# Mutations in a nanobody against a Xanthobacter KTSC domain-containing protein

The target was a KTSC domain-containing protein from Xanthobacter, and the sequence used may represent just one domain of it.

Target sequence: MNALAQPIVPAAEVSATDDVLIHVRFAPNADIFTIDRLPEGQSGKAWFEHLYANASSYYRTFANGRGFFRIPASVFATL

The site spanned β-strands and neighboring loops. On the target's strands, aromatic Phe33, Phe62 and Phe68 lay alongside His23, Arg25 and Arg66, while its loops contributed Pro28, Asp36 and Leu38.

The binder was a 122-residue nanobody (VHH), numbered here sequentially along the chain rather than by an antibody scheme.

Starting binder: QVQLQESGGGSVQAGGSLTLSCAASGYTSGISAMGWFRQAPGKENEGVAAINIRDGSTTYADSVKGRFTISRDNAKDTVYLRMNSLKPEDTAIYYCASFIYIGSPYDFNEYWGQGTQVTVSS

All structures and effects on binding were computed, and none was measured. Each trial mutated the reference, meaning the best design up to that point, and was compared with it. Mutations were carried forward only when they improved on the reference.

## Trial 1: Thr59Tyr

Thr59, in the binder's CDR2, hydrogen-bonded to the backbone of target Phe33. Replacing it with tyrosine was predicted to destabilize the complex greatly, and the variant could not be placed reliably on the target. Loss of threonine's hydrogen bond may have mattered in this starting sequence, but there were no trustworthy new contacts to explain the result.

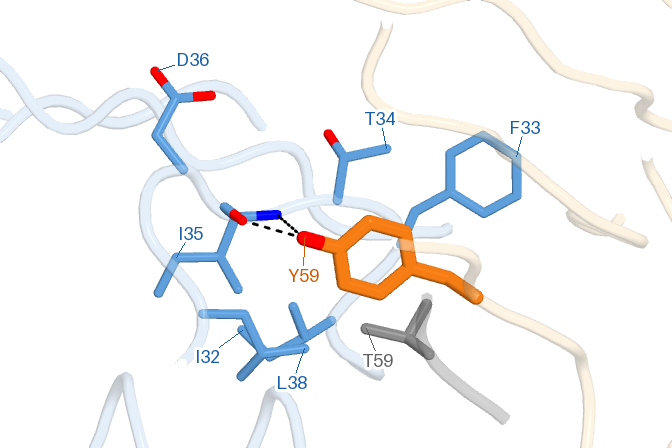
Thr59Tyr is shown near target Ile32, Phe33 and Thr34, with the old side chain in gray, the new one in orange and target residues in blue. In every panel, a dashed line is a polar contact in that particular model; only those that persist from model to model count as bonds in the text.

## Trial 2: Thr59Arg and Tyr106His

The binder's Thr59 became arginine, and CDR3 Tyr106, which rested against target Phe62, became histidine. Predicted binding was sharply reduced, and no dependable arrangement emerged. Either the long, charged side chain beside the target's Phe33 or the smaller, more polar ring could have been responsible.

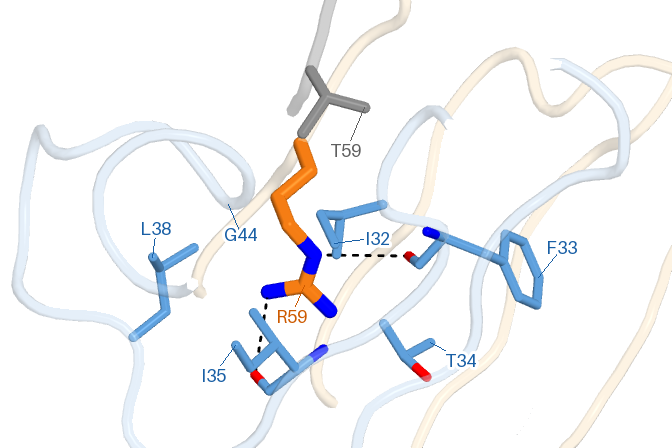
Thr59Arg is shown with target Ile32, Phe33, Thr34 and Leu38.

## Trial 3: Tyr101Asp

Tyr101, in the binder's CDR3, lay against target His23. With aspartate there, the nanobody was expected to be a weaker binder, and its position on the target became uncertain. In this sequence, the tyrosine ring may have provided coverage of the histidine that a short carboxylate could not replace.

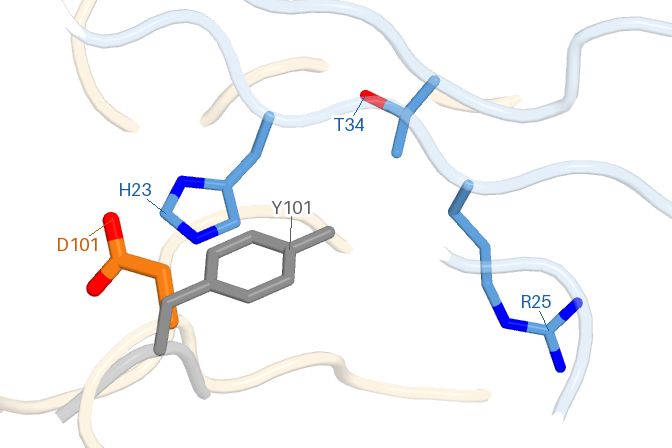
Tyr101Asp, overlaid on the earlier pose, is shown with target His23, Arg25 and Thr34.

## Trial 4: Gly35Leu, Tyr101Ala and Phe108Tyr

In the binder, CDR1 Gly35 only grazed target Phe33, while CDR3 Tyr101 and Phe108 lay against target His23 and Arg66, respectively. Changing them to leucine, alanine and tyrosine was expected to reduce affinity substantially. The complex was poorly defined. Crowding where glycine had left space and loss of the ring at 101 were both plausible, inseparable causes.

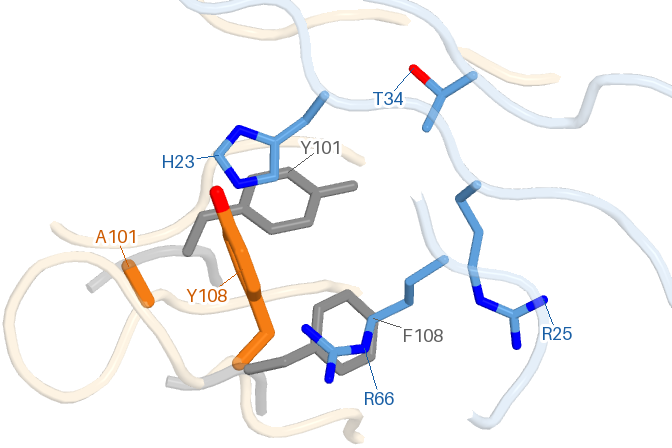
Phe108Tyr and Tyr101Ala, overlaid on the earlier pose, are shown with target His23, Arg25 and Arg66.

## Trial 5: Asp55Asn, Phe99His and Tyr106Leu

The binder's CDR2 Asp55 hydrogen-bonded to the backbone of target Arg37. In CDR3, Phe99 contacted target Arg25 and Phe33, and Tyr106 met target Phe62. Substituting asparagine, histidine and leucine was predicted to destabilize the complex severely, leaving no credible binding mode. Asparagine is a weaker hydrogen-bond acceptor than aspartate and histidine offers less nonpolar surface than phenylalanine, so several contacts may have suffered at once.

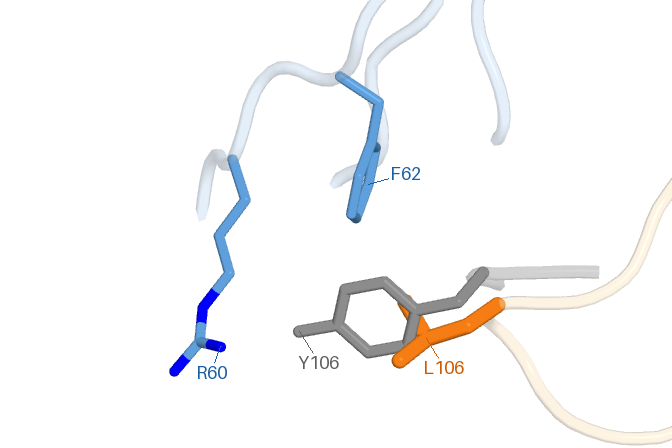
Tyr106Leu, overlaid on the earlier pose, is shown with target Arg60 and Phe62.

## Trial 6: Ser32Phe

Ser32, in the binder's CDR1, had no consistent contact with the target. Phenylalanine at this position was expected to enhance affinity, and the variant became the reference.

The new ring settled against target His23, probably adding buried surface where serine had been too short to reach. CDR3 contacts shifted too. The binder's Pro105 lost its packing against target Phe62 and Phe68, but Tyr106 gained contact with target Phe68 and a hydrogen bond to target Arg70, and Asp107 met target Phe62. The mutation was isolated, though its benefit may have included this rearrangement.

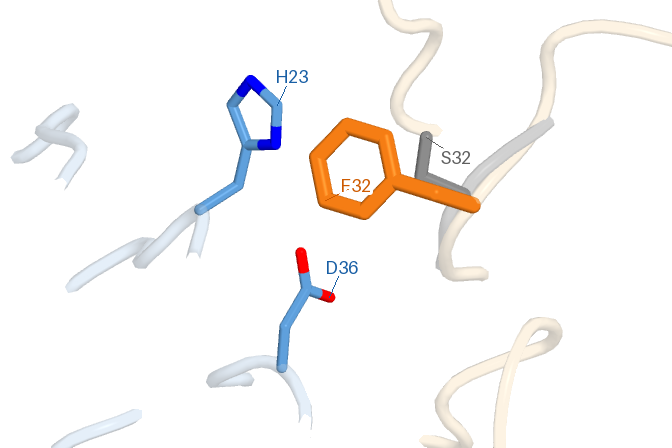
Ser32Phe is shown with target His23 and Asp36, with the old binder overlaid on the new pose.

## Trial 7: Ala33Leu, Ser57Arg and Tyr101Asn

The binder's Ala33 (CDR1) touched target Thr34, Ser57 (CDR2) touched target Leu38, and Tyr101 lay against target His23. Mutated to leucine, arginine and asparagine, the nanobody was expected to be a much weaker binder. Its placement was unreliable. Enlarging two small residues already in contact with the target may have crowded the interface, although no individual cause was established.

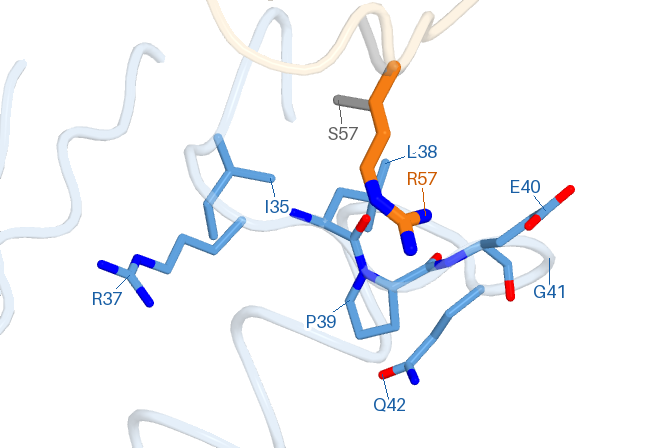
Ser57Arg, overlaid on the earlier pose, is shown with target Arg37, Leu38 and Pro39.

## Trial 8: Ser57Gly and Phe99Tyr

Glycine replaced the binder's Ser57, next to target Leu38, and tyrosine replaced Phe99, which lay against target Arg25 and Phe33. Predicted binding was reduced.

Tyr99 kept both partners, but Gly57 made no lasting contact. The binder also lost the salt bridge from Arg54 to target Asp36 and the contact from Asp107 to target Phe62. Its Pro105 gained packing against target Leu21 and a backbone hydrogen bond to target His23, apparently without compensating. Glycine may have loosened CDR2, but a cost from tyrosine's hydroxyl could not be excluded.

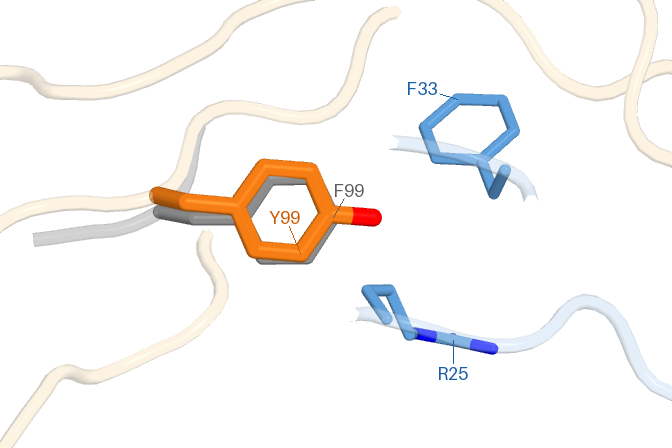
Phe99Tyr is shown with target Arg25 and Phe33.

## Trial 9: Ser57Ile

The binder's Ser57, beside target Leu38, was changed to isoleucine alone. This was expected to reduce affinity. Ile57 still touched the leucine, but nearby binder Asp55 lost its hydrogen bond to the backbone of target Arg37. Although isoleucine is a natural partner for leucine, its branched bulk may have displaced the loop. Together with the glycine variant, this suggested that serine's size suited the position.

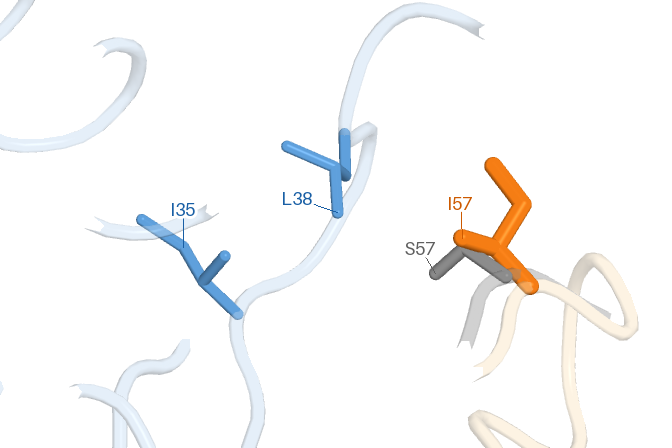
Ser57Ile is shown with target Ile35 and Leu38.

## Trial 10: Phe32Leu and Asn52Asp

The binder's Phe32 covered target His23, and CDR2 Asn52 hydrogen-bonded to target Asp36. Leucine and aspartate in their places were predicted to destabilize the complex markedly, and no convincing structure resulted. Asp52 would have set one carboxylate against another while removing a hydrogen-bond donor. Loss of the flat ring at 32 may have added to the cost.

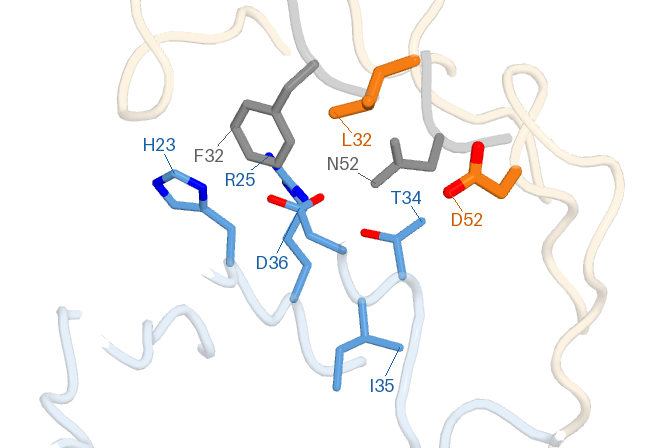
Asn52Asp and Phe32Leu are shown with target His23, Thr34 and Asp36.

## Trial 11: Asn52Leu, Arg54His and Asp107Gln

Binder residues Asn52 and Arg54, both in CDR2, engaged target Asp36 through a hydrogen bond and a salt bridge, respectively, and Arg54 also hydrogen-bonded to target His23. In CDR3, Asp107 touched target Phe62 and paired with target Arg66. Changing the three to leucine, histidine and glutamine greatly reduced predicted binding. The docking was uncertain, but stripping the target's Asp36 of two well-matched partners was a likely contributor.

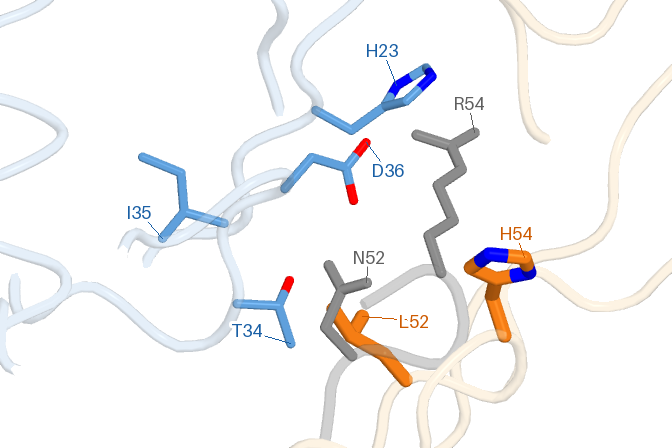
Asn52Leu and Arg54His are shown with target His23, Thr34 and Asp36.

## Trial 12: Thr59Tyr and Tyr101Asp

The mutations from trials 1 and 3 were combined in the reference carrying Phe32. The binder's Thr59 still bonded to the backbone of target Phe33, and Tyr101 still touched target His23. This variant was expected to be a stronger binder, and it became the reference.

Tyr59 spread across target Asp31, Ile32 and Phe33 and hydrogen-bonded to Asp31, while Asp101 stayed against target His23. The binder gained packing from framework Phe37 to target Pro28 and hydrogen bonds from Asn52 to target Thr34 and from Asp55 to the backbone of target Leu38. Its Tyr106 lost the bond to target Arg70, and Asp107 let go of target Phe62 and Arg66.

Each mutation alone had lowered predicted binding in the starting design. Phe32 may have made the ring at 101 dispensable by covering the same histidine, or the two mutations may have needed each other. The trials did not distinguish these explanations.

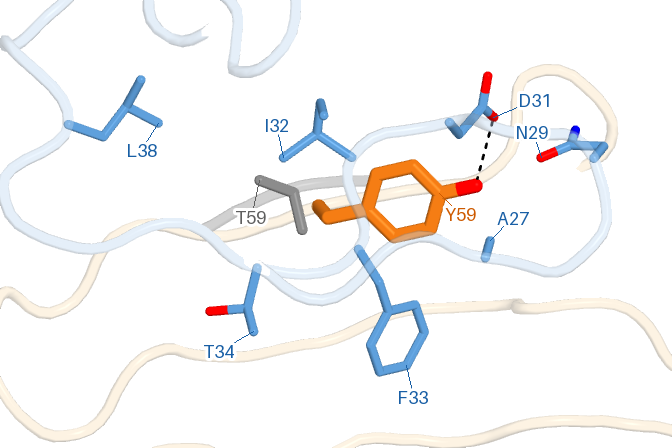
Thr59Tyr is shown with target Asp31, Ile32 and Phe33.

## Trial 13: Pro105Met and Phe108Arg

In the binder's CDR3, Pro105 and Phe108 both made backbone hydrogen bonds to target Arg66. Pro105 also touched target Phe68, and Phe108 lay along the arginine. Methionine and arginine at these positions were expected to reduce affinity steeply, and the binding geometry was unresolved. Arg108 may have been repelled by target Arg66, though the contribution of Met105 was unknown.

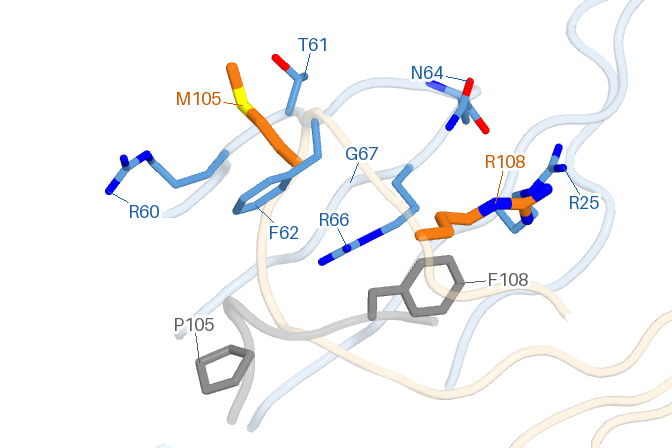
Pro105Met and Phe108Arg, overlaid on the earlier pose, are shown with target Arg25, Phe62 and Arg66.

## Trial 14: Arg54Val and Phe99Gln

Valine replaced the binder's Arg54, the salt-bridge partner of target Asp36, and glutamine replaced Phe99, which met target Arg25 and Phe33. The complex was predicted to be far less stable and could not be modelled with confidence. Valine cannot pair with a carboxylate and glutamine lacks an aromatic face, so either loss might have accounted for the result.

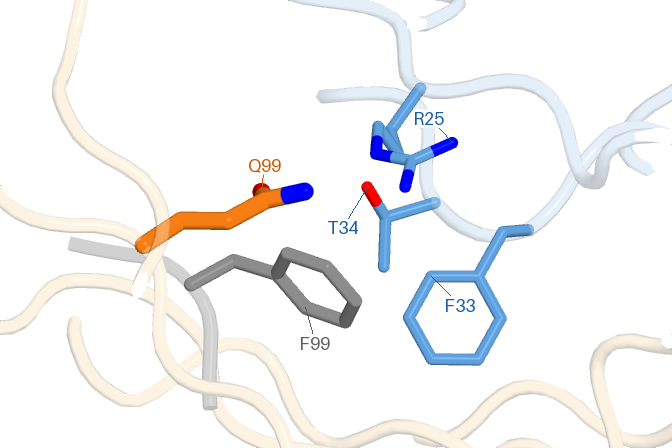
Phe99Gln is shown with target Arg25, Phe33 and Thr34.

## Trial 15: Tyr59Pro, Asp101Lys and Asp107Gln

The binder's Tyr59 covered target Asp31, Ile32 and Phe33, Asp101 touched target His23, and Asp107 no longer had a steady partner. With proline, lysine and glutamine substituted, a much weaker binder was expected. No reliable complex was obtained. Proline would have removed tyrosine's broad contact and could have distorted the backbone, while lysine put positive charge near target His23 and Arg25.

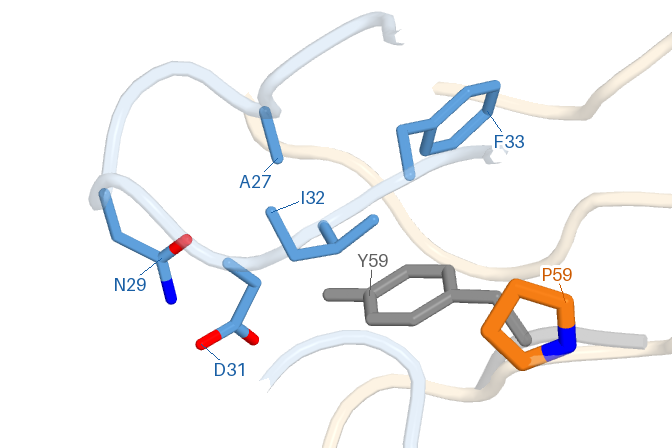
Tyr59Pro, overlaid on the earlier pose, is shown with target Asp31, Ile32 and Phe33.

## Trial 16: Tyr59Lys

Lysine alone replaced the binder's Tyr59, which hydrogen-bonded to target Asp31 and lay over target Ile32 and Phe33. Predicted binding fell sharply, and the nanobody had no well-defined position. Lysine could in principle have paired with the aspartate, so the outcome suggested that, in this reference, tyrosine's ring and hydroxyl were worth more than an opposite charge.

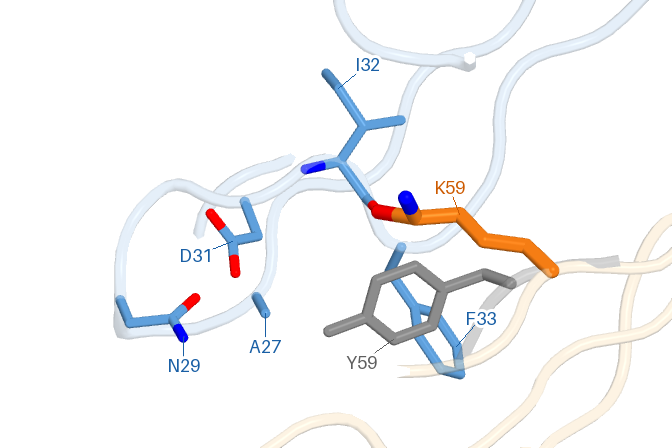
Tyr59Lys is shown with target Asp31, Ile32 and Phe33.

## Trial 17: Pro105Thr, Tyr106Arg and Phe108Leu

In the binder's CDR3, Pro105 touched target Phe68, Tyr106 touched target Phe62, and Phe108 lay along target Arg66, to which Pro105 and Phe108 also made backbone hydrogen bonds. Changing them to threonine, arginine and leucine was predicted to stabilize the complex, and all three were carried forward.

Neither Thr105 nor Arg106 made a persistent contact, while Leu108 kept the backbone bond to target Arg66. The binder's unmutated Ile102 gained packing against target Phe68 and a backbone hydrogen bond to target His23. Its Phe32 also reached target Thr34, although Asn52 lost its bond to that residue. The benefit probably came from CDR3 resettling so that Ile102 fitted the hydrophobic surface, and no single mutation could be credited.

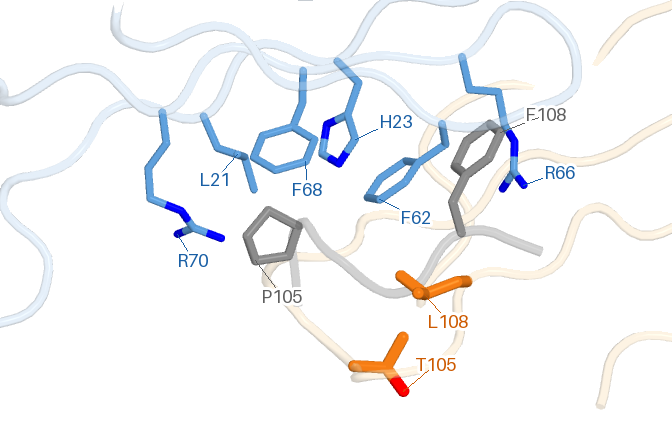
Phe108Leu and Pro105Thr are shown with target Leu21, Phe62, Arg66 and Phe68.

## Trial 18: Asn52Asp, Ser57Arg and Leu108Ser

The binder's Asn52 hydrogen-bonded to target Asp36, Ser57 touched target Leu38, and Leu108 bonded through its backbone to target Arg66. Aspartate, arginine and serine in their places were expected to reduce affinity greatly, and the modelled arrangement was unreliable. Charge repulsion at 52 and crowding at 57 would have fitted the earlier trials, but the effect of Ser108 remained unknown.

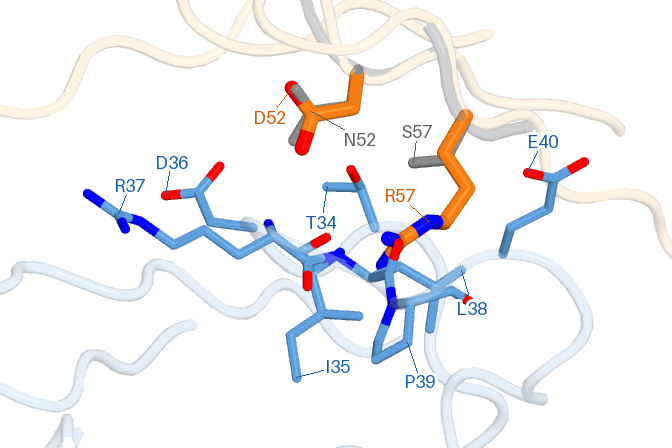
Ser57Arg and Asn52Asp, overlaid on the earlier pose, are shown with target Asp36, Arg37 and Leu38.

## The final design

The best design overall came from trial 17 and carried Ser32Phe, Thr59Tyr, Tyr101Asp, Pro105Thr, Tyr106Arg and Phe108Leu. It was expected to be a much stronger binder than the starting nanobody, and its interface was modelled with confidence.

Final binder: QVQLQESGGGSVQAGGSLTLSCAASGYTSGIFAMGWFRQAPGKENEGVAAINIRDGSTYYADSVKGRFTISRDNAKDTVYLRMNSLKPEDTAIYYCASFIDIGSTRDLNEYWGQGTQVTVSS

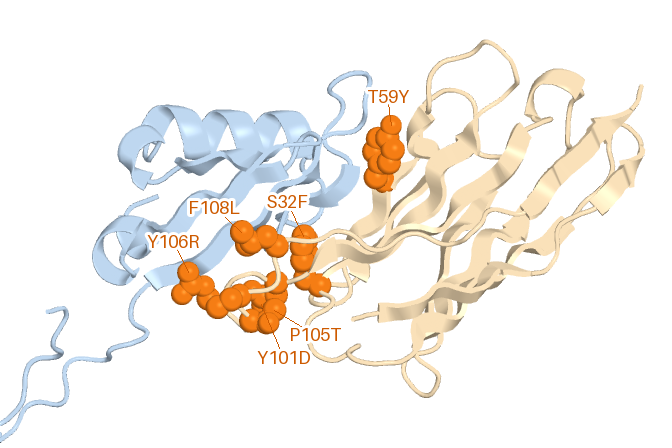
The whole final complex is shown with the target in pale blue, the binder in pale orange and side chains that differ from the start as orange spheres.

## What this target wants from a binder

The predictions favored surrounding target His23 with both packing and polar partners. An aromatic ring at binder position 32 had the clearest support, from a single mutation. In the final design, the binder's Arg54, Asp101 and Ile102 backbone hydrogen-bonded to that histidine, and the nonpolar Ile102 side chain also covered target Leu21, Phe62 and Phe68.

Around target Phe33, the favored designs kept small binder residues at 35 and 50 and phenylalanines at 37 and 99. Tyrosine at 59 extended this patch to target Asp31 and Ile32, but it was favored only in the company of Phe32 and Asp101.

The polar contacts called for complementary partners: a donor at binder position 52 and arginine at 54 for target Asp36, an acceptor at 55 for the backbone of target Arg37 and Leu38, and glutamate at 110 for target Arg25 and Arg66. Support here came from the modelled contacts and combined mutations, and binder Ile102 and Glu110 were never varied.

The predictions argued most directly against isoleucine at binder position 57, where small serine was preferred, and against lysine at 59. More tentatively, they disfavored negative charge at 52, positive charge at 101 or 108, and added bulk at 33 or 35. Binder positions 105 and 106 needed no direct contact in the final design, and appeared to matter through how CDR3 presented Ile102 to the target.